Researcher: A phenylalanine begins a short strand at this site, flanked by small helices and threonine-rich loops. The target is a peptidase M10 serralysin C-terminal domain-containing protein from Microcystis.

Target sequence: MIGGTGNDTITGGAGDDKFTFNNRNEGIDTITDFLSSQGDKIAVSAAGFGGGLAAGVAITAAQFVLGTTALNASNRFIYNTITGGLFFDGDGTGTLAAIQIATLSSKPTLTASNILVLV

Starting minibinder: DLLKRKMKILKEYKENMRVYMFMSLKDDPFYYKKMIKALDNDDFDTLIKVAKKFAKVASGEKKDIAENLIANAENLRNLKKMIKKLKKKLANQ

This is the structural model for those sequences.
């Protein structure tokens, strides 16, 4: 599933869905039915996101933070479990601001293995 | 100010962890109870220890959850250390 530019509402339905983000600055999509137990994934473009993400693999636990802001230089994705907000921060605790890319309105128990970096 | 900002972040991070643990450990009440007690007491060393024990017995998705909990608990411990260091620095001005 690709939301494209703008703020879209996406429902993946049953099965293992891949919610694809080509660039970090394409607005904030709302995903209504993300379910990690069915193999759903957030997929991000390595080129479109930058930040040293390793293409072809899931992000690491060190790159994934629960909360509202990055806590160290390795953090890249921040997941707010209260709001369902998913953010990308290109340099962690550096000067780059975190950018919200999605809201997972079902507020799933997201893990680093649910976020894949595409080639 | 830096101290106030870090204390706000600690509060927000703990609340996020509390919600995550509630949602992710529903089927693991033994580990949930131990982790939430440690979190509420700012005992992040115990939180990390219990999360590592959970990681050793968990499999599949639960192992991924455990690894996230370990990483995030380590972040909490480091943040607490930074706050303590900053408080000490300000007290010595």
């Amino acid at each position: 599933m690709i939301g494209g530019t703008g703020n879209d509402t996406i429902t993946g339905g049953a099965g293992d869905d891949k919610f694809t983000f080509n660039n970090r600055n394409e607005g904030i999509d709302t995903i209504t039915d993300f379910l990690s137990s069915q193999g759903d994934k957030i997929a991000v473009s390595a080129a479109g996101f930058g930040g040293g993400l390793a293409a072809g693999v899931a992000i690491t636990a060190a790159q994934f933070v629960l909360g509202t802001t990055a806590l160290n230089a390795s953090n890249r994705f921040i997941y707010n479990t209260i709001t369902g907000g998913l953010f990308f921060d290109g340099d962690g605790t550096g000067t780059l601001a975190a950018i919200q890319i999605a809201t997972l309105s079902s507020k799933p128990t997201l893990t680093a293995s649910n976020i894949l970096v595409l080639v | 100010d830096l101290l106030k900002r870090k204390m706000k972040i600690l509060k927000e991070y703990k609340e996020n962890m509390r919600v995550y643990m509630f949602m992710s450990l529903k089927d693991d009440p033994f580990y949930y109870k131990k982790m939430i007690k440690a979190l509420d007491n700012d005992d992040f060393d115990t939180l990390i220890k219990v999360a590592k024990k959970f990681a050793k017995v968990a499999s599949g998705e639960k192992k991924d959850i455990a690894e996230n909990l370990i990483a995030n608990a380590e972040n909490l411990r480091n943040l607490k250390k930074m706050i303590k260091k900053l408080k000490k620095k300000l007290a010595n001005q």

Modeller: The binder meets that surface with its first and fourth helices. Every structure and binding effect here is computed rather than measured, and may be mistaken.

Researcher: Would the binder substitutions E12Q and Y13W compromise its hold?

Modeller: Yes, the predicted hold weakens. Trp13 reaches more of the target and hydrogen-bonds to its Leu66 backbone, but Gln12 loses the bond Glu12 makes to target Thr68. That loss may outweigh the larger ring's gains.

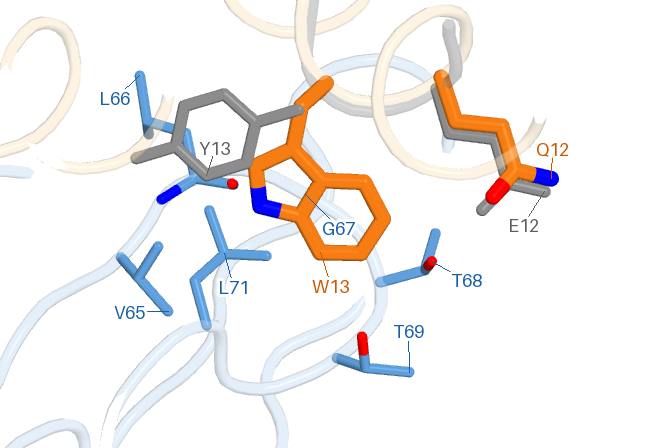
Y13W and E12Q near target Leu66, Thr68 and Leu71, with old side chains gray, new ones orange and target residues blue. Dashes in these pictures mark polar contacts in a single prediction; the discussion ignores those that don't recur across predictions.

Researcher: Does N16Y with L79F at least match the parent sequence?

Modeller: No, it is predicted to fall far short. Binder Asn16 hydrogen-bonds to both the side chain and backbone of target Thr81; with tyrosine, only the bond from the binder's backbone survives. The binder also loses its contacts with target Thr68 and Thr69. Phe79's new packing against target Leu71 apparently cannot compensate.

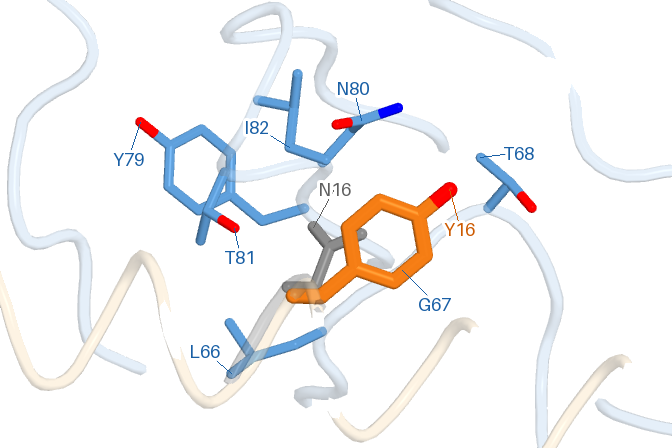
N16Y beside target Asn80, Thr81 and Ile82.

Researcher: Evaluate N68W with N75W.

Modeller: Predicted affinity drops sharply. In the parent, binder Asn68 lies against target Phe64 and Thr111, while binder Asn75 touches target Leu71 and bonds to target Asn72. Two tryptophans may be too bulky, but this candidate has no reliable modelled placement to check.

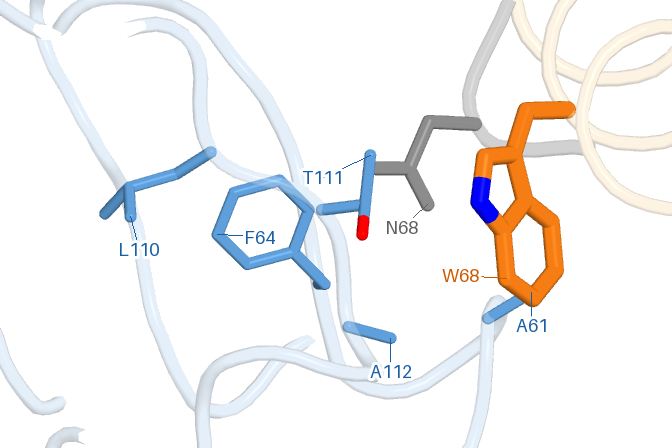
N68W near target Phe64, Thr111 and Ala112.

Researcher: What comes of I9F with I65G?

Modeller: A predicted reduction in binding. Phe9 rests on target Thr69 just as isoleucine does, and binder position 65 only grazes the target either way. The contacts explain little, though glycine may destabilize the fourth helix.

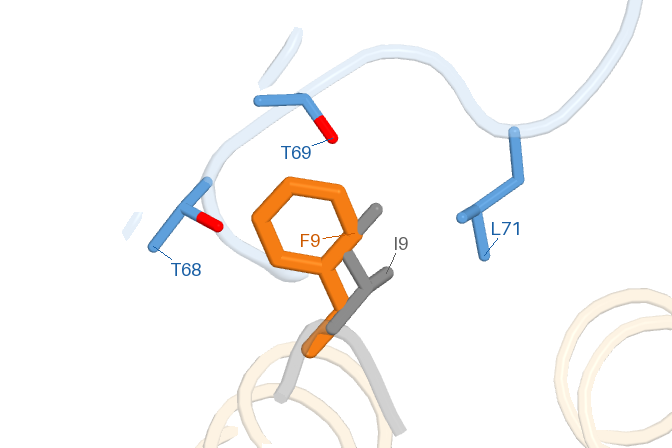
I9F beside target Thr68, Thr69 and Leu71.

Researcher: Would E67V with N75Y loosen the grip?

Modeller: Unlikely; the modelled grip stays about the same. Binder position 67 still only brushes target Ala61. Tyr75 keeps contact with target Leu71, adds Val65, and switches its hydrogen bond from the target's Asn72 to the target's Asn75, seemingly an even trade.

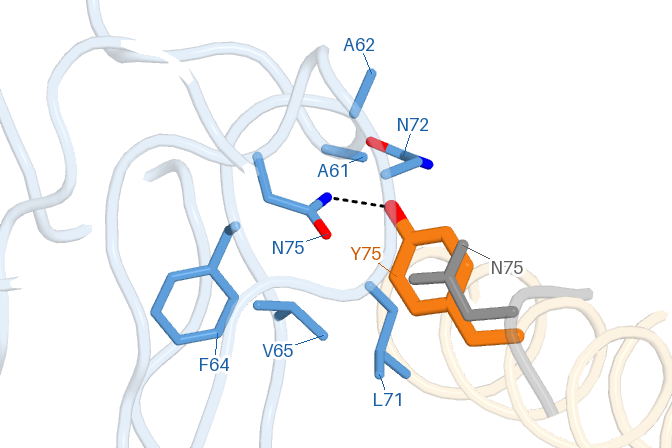
N75Y among target Val65, Leu71, Asn72 and Asn75.

Researcher: Is Y13F with Y20W as good as the parent sequence?

Modeller: Yes, roughly level in the predictions. Phe13 extends to target Thr68 and Thr69. Trp20 preserves Tyr20's packing and its bond to the target's Leu110 backbone, and adds Thr111. Losses elsewhere, including binder Glu61's bond to target Ser36, may offset these gains.

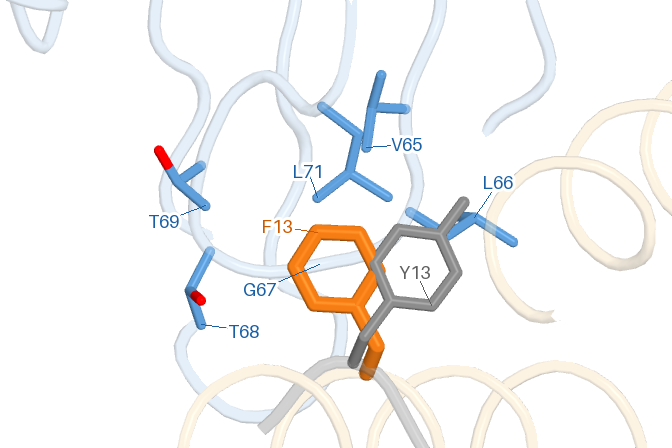
Y13F beside target Val65, Leu66, Thr68, Thr69 and Leu71.

Researcher: Assess D64F with E67N.

Modeller: Computed affinity shows no clear change. Binder Phe64 lies against target Thr111 and Ser113, giving up the aspartate's hydrogen bond to that serine, and Asn67 makes no lasting contact. Packing may stand in for the bond.

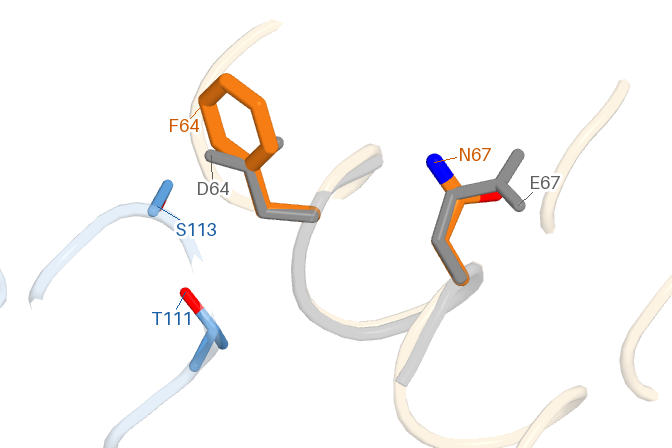
D64F and E67N with target Thr111 and Ser113.

Researcher: How does E12H with N16Q fare?

Modeller: Predicted binding declines. Gln16 retains the bonds to target Thr81 and adds one to Asn80, but His12 lets go of target Thr68. Losing the glutamate's bond is a plausible cause, though the longer amide could also fit less well.

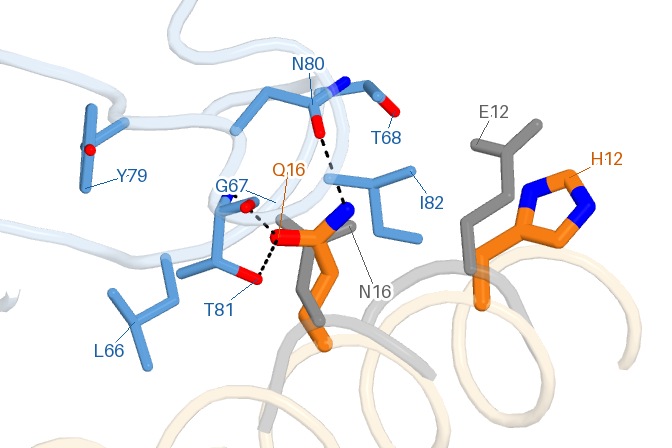
N16Q and E12H near target Thr68, Asn80 and Thr81.

Researcher: Would N16L with N72H weaken the hold?

Modeller: Yes, it is expected to. Leu16 adds packing on target Leu66, but its side chain cannot hydrogen-bond to Thr81. His72 lacks the bond that binder Asn72 makes to the target's Leu66 backbone, and the Thr68 and Thr69 contacts disappear. Extra packing seems a poor replacement for these polar links.

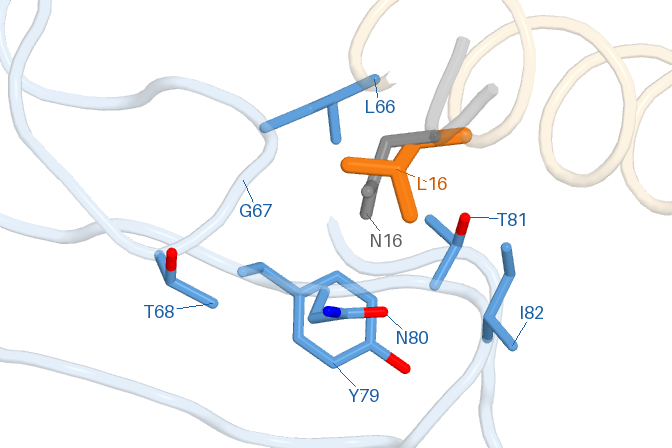
N16L beside target Leu66, Asn80, Thr81 and Ile82.

Researcher: Does D64L with N68G measure up to the parent?

Modeller: Yes, it is predicted to be about equal. Leu64, like phenylalanine before it, packs against target Thr111 and Ser113 without a hydrogen bond. Gly68 gives up contact with target Phe64 and Thr111, suggesting that the asparagine contributes little or that the leucine compensates.

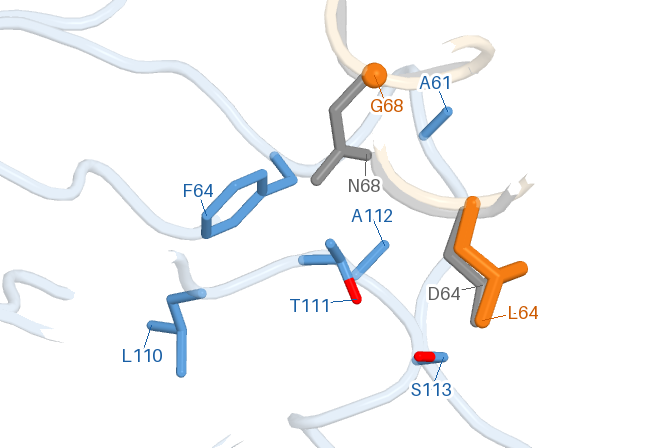
D64L and N68G near target Phe64, Thr111 and Ser113.

Researcher: Evaluate N68K with N72W.

Modeller: Modelled affinity falls steeply. Larger side chains replace the binder asparagines facing target Phe64 and Leu66. Crowding or the added positive charge might be responsible, but the docking is too uncertain to tell.

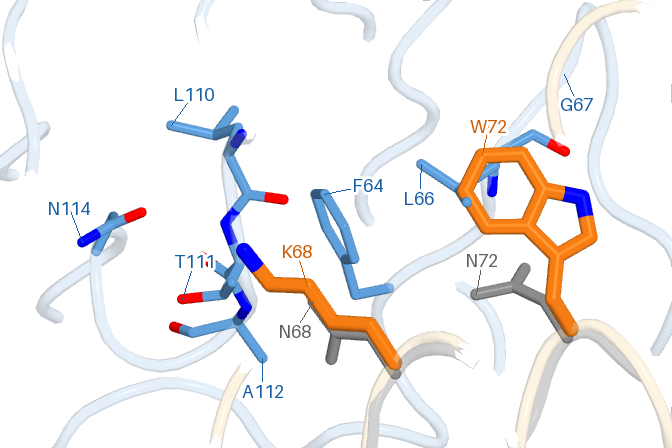
N68K and N72W, laid onto the parent's pose, near target Phe64, Leu66 and Thr111.

Researcher: What is the result of E12W with I65T?

Modeller: A large predicted reduction. Tryptophan removes the carboxylate that bonds to target Thr68, and threonine, a poor helix former, replaces an isoleucine that skims target Thr109 and Thr111. No dependable binding arrangement emerges, so the cause stays open.

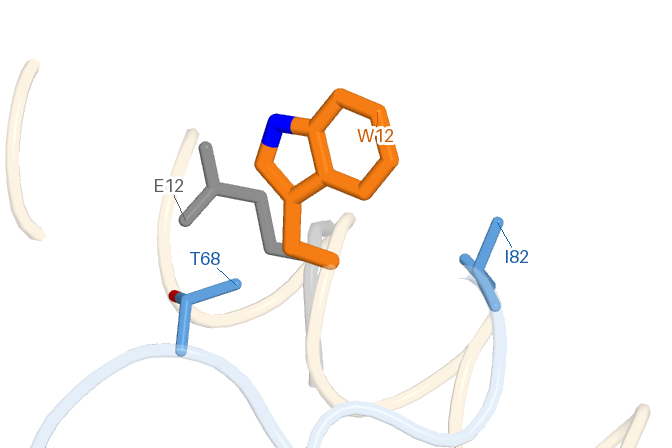
E12W near target Thr68 and Ile82.

Researcher: Would E61D with I65F compromise the hold?

Modeller: Probably not; the predicted hold is little changed. The shorter Asp61 loses the bond to target Ser36, while Phe65 settles against target Thr109 and Thr111. The two effects may cancel.

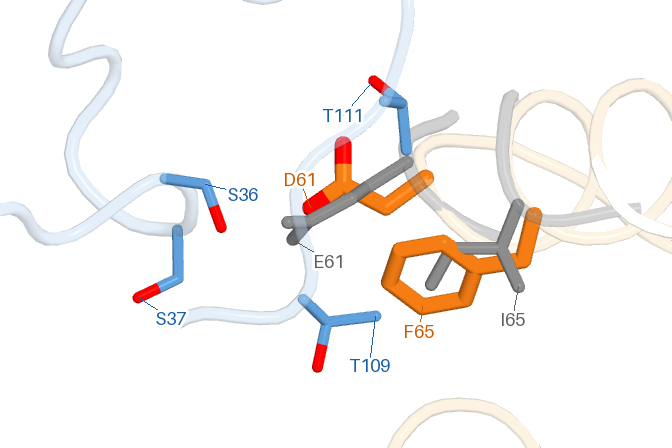
I65F and E61D with target Ser36, Ser37, Thr109 and Thr111.

Researcher: Does M23Q with N68D reach the parent's standard?

Modeller: Yes, it is predicted to surpass it by far, and becomes the parent sequence. Binder Met23 merely rests on target Thr109. Gln23 hydrogen-bonds to that threonine's side chain and backbone and to the Lys107 backbone, and packs against Pro108. Asp68 keeps the asparagine's packing and gains a bond to the target's Ala112 backbone. That alanine begins a short helix, where free backbone NH groups typically welcome a carboxylate. Both substitutions plausibly help, but their shares cannot be separated.

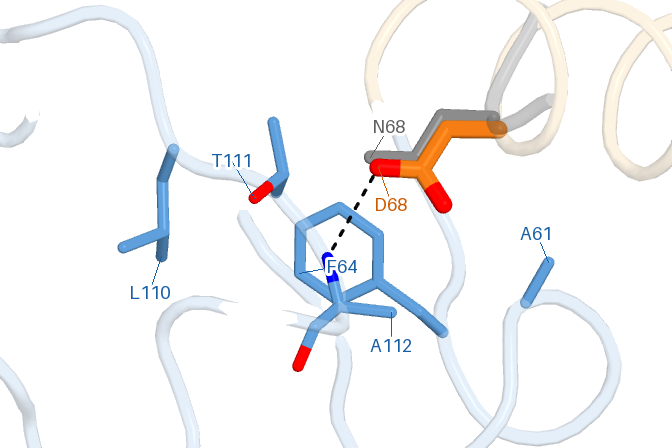
N68D beside target Phe64, Thr111 and Ala112.

Researcher: Assess D1S with Y13S on that new parent.

Modeller: Predicted affinity rises, and both substitutions carry forward. Binder position 1 stays clear of the target. Tyr13 packs against target Val65, Leu66 and Leu71, whereas Ser13 only brushes the two leucines. The contacts don't explain the gain, but the ring appears dispensable.

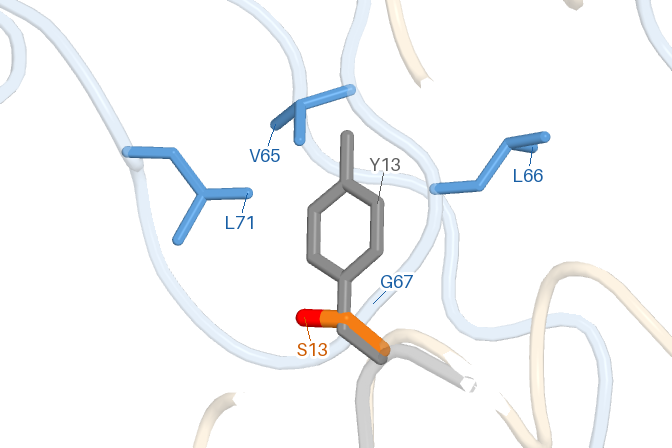
Y13S near target Val65, Leu66 and Leu71.

Researcher: What does D64S with N72W do to binding?

Modeller: It is predicted to reduce it. Ser64 keeps the bond to target Ser113 but packs less. In this parent, binder Asn72 bonds to the backbones of both target Phe64 and Leu66; tryptophan retains only the Phe64 bond. As with histidine, losing the Leu66 link may be costly.

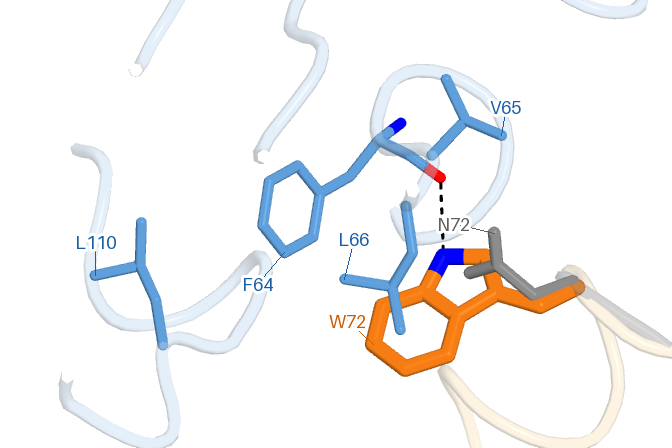
N72W beside target Phe64, Val65 and Leu66.

Researcher: Which design is best overall?

Modeller: The one carrying D1S, Y13S, M23Q and N68D. It is predicted to bind far better than the start, with a confidently modelled interface.

Final sequence: SLLKRKMKILKESKENMRVYMFQSLKDDPFYYKKMIKALDNDDFDTLIKVAKKFAKVASGEKKDIAEDLIANAENLRNLKKMIKKLKKKLANQ

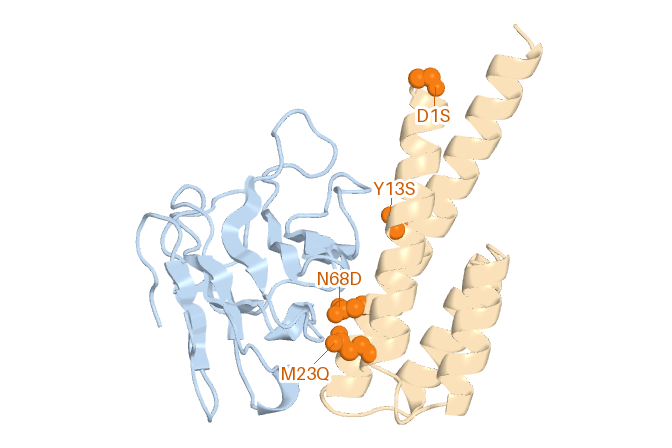
The final complex, with the target pale blue, the binder pale orange and side chains that differ from the start as orange spheres.

Researcher: What does this target want from a binder?

Modeller: The predictions favor polar side chains sized to reach its backbone and threonines. On the binder's first helix, that means Glu12 for target Thr68, Asn16 for Thr81, and Gln23 for the loop from Lys107 to Thr109. An aromatic hydrogen-bond donor at binder position 20 packs on target Leu66 and bonds to the Leu110 backbone. On the fourth helix, binder Asp68 suits the target's Ala112 backbone, and binder Asn72 suits the backbone of target Phe64 and Leu66. Binder position 13 can be small, and position 64 tolerates hydrophobic residues.

The predictions discourage replacing binder Glu12, Asn16 or Asn72, putting tryptophan or lysine at position 68, or putting glycine or threonine at position 65. Since every candidate pairs two substitutions, each of these preferences remains an inference.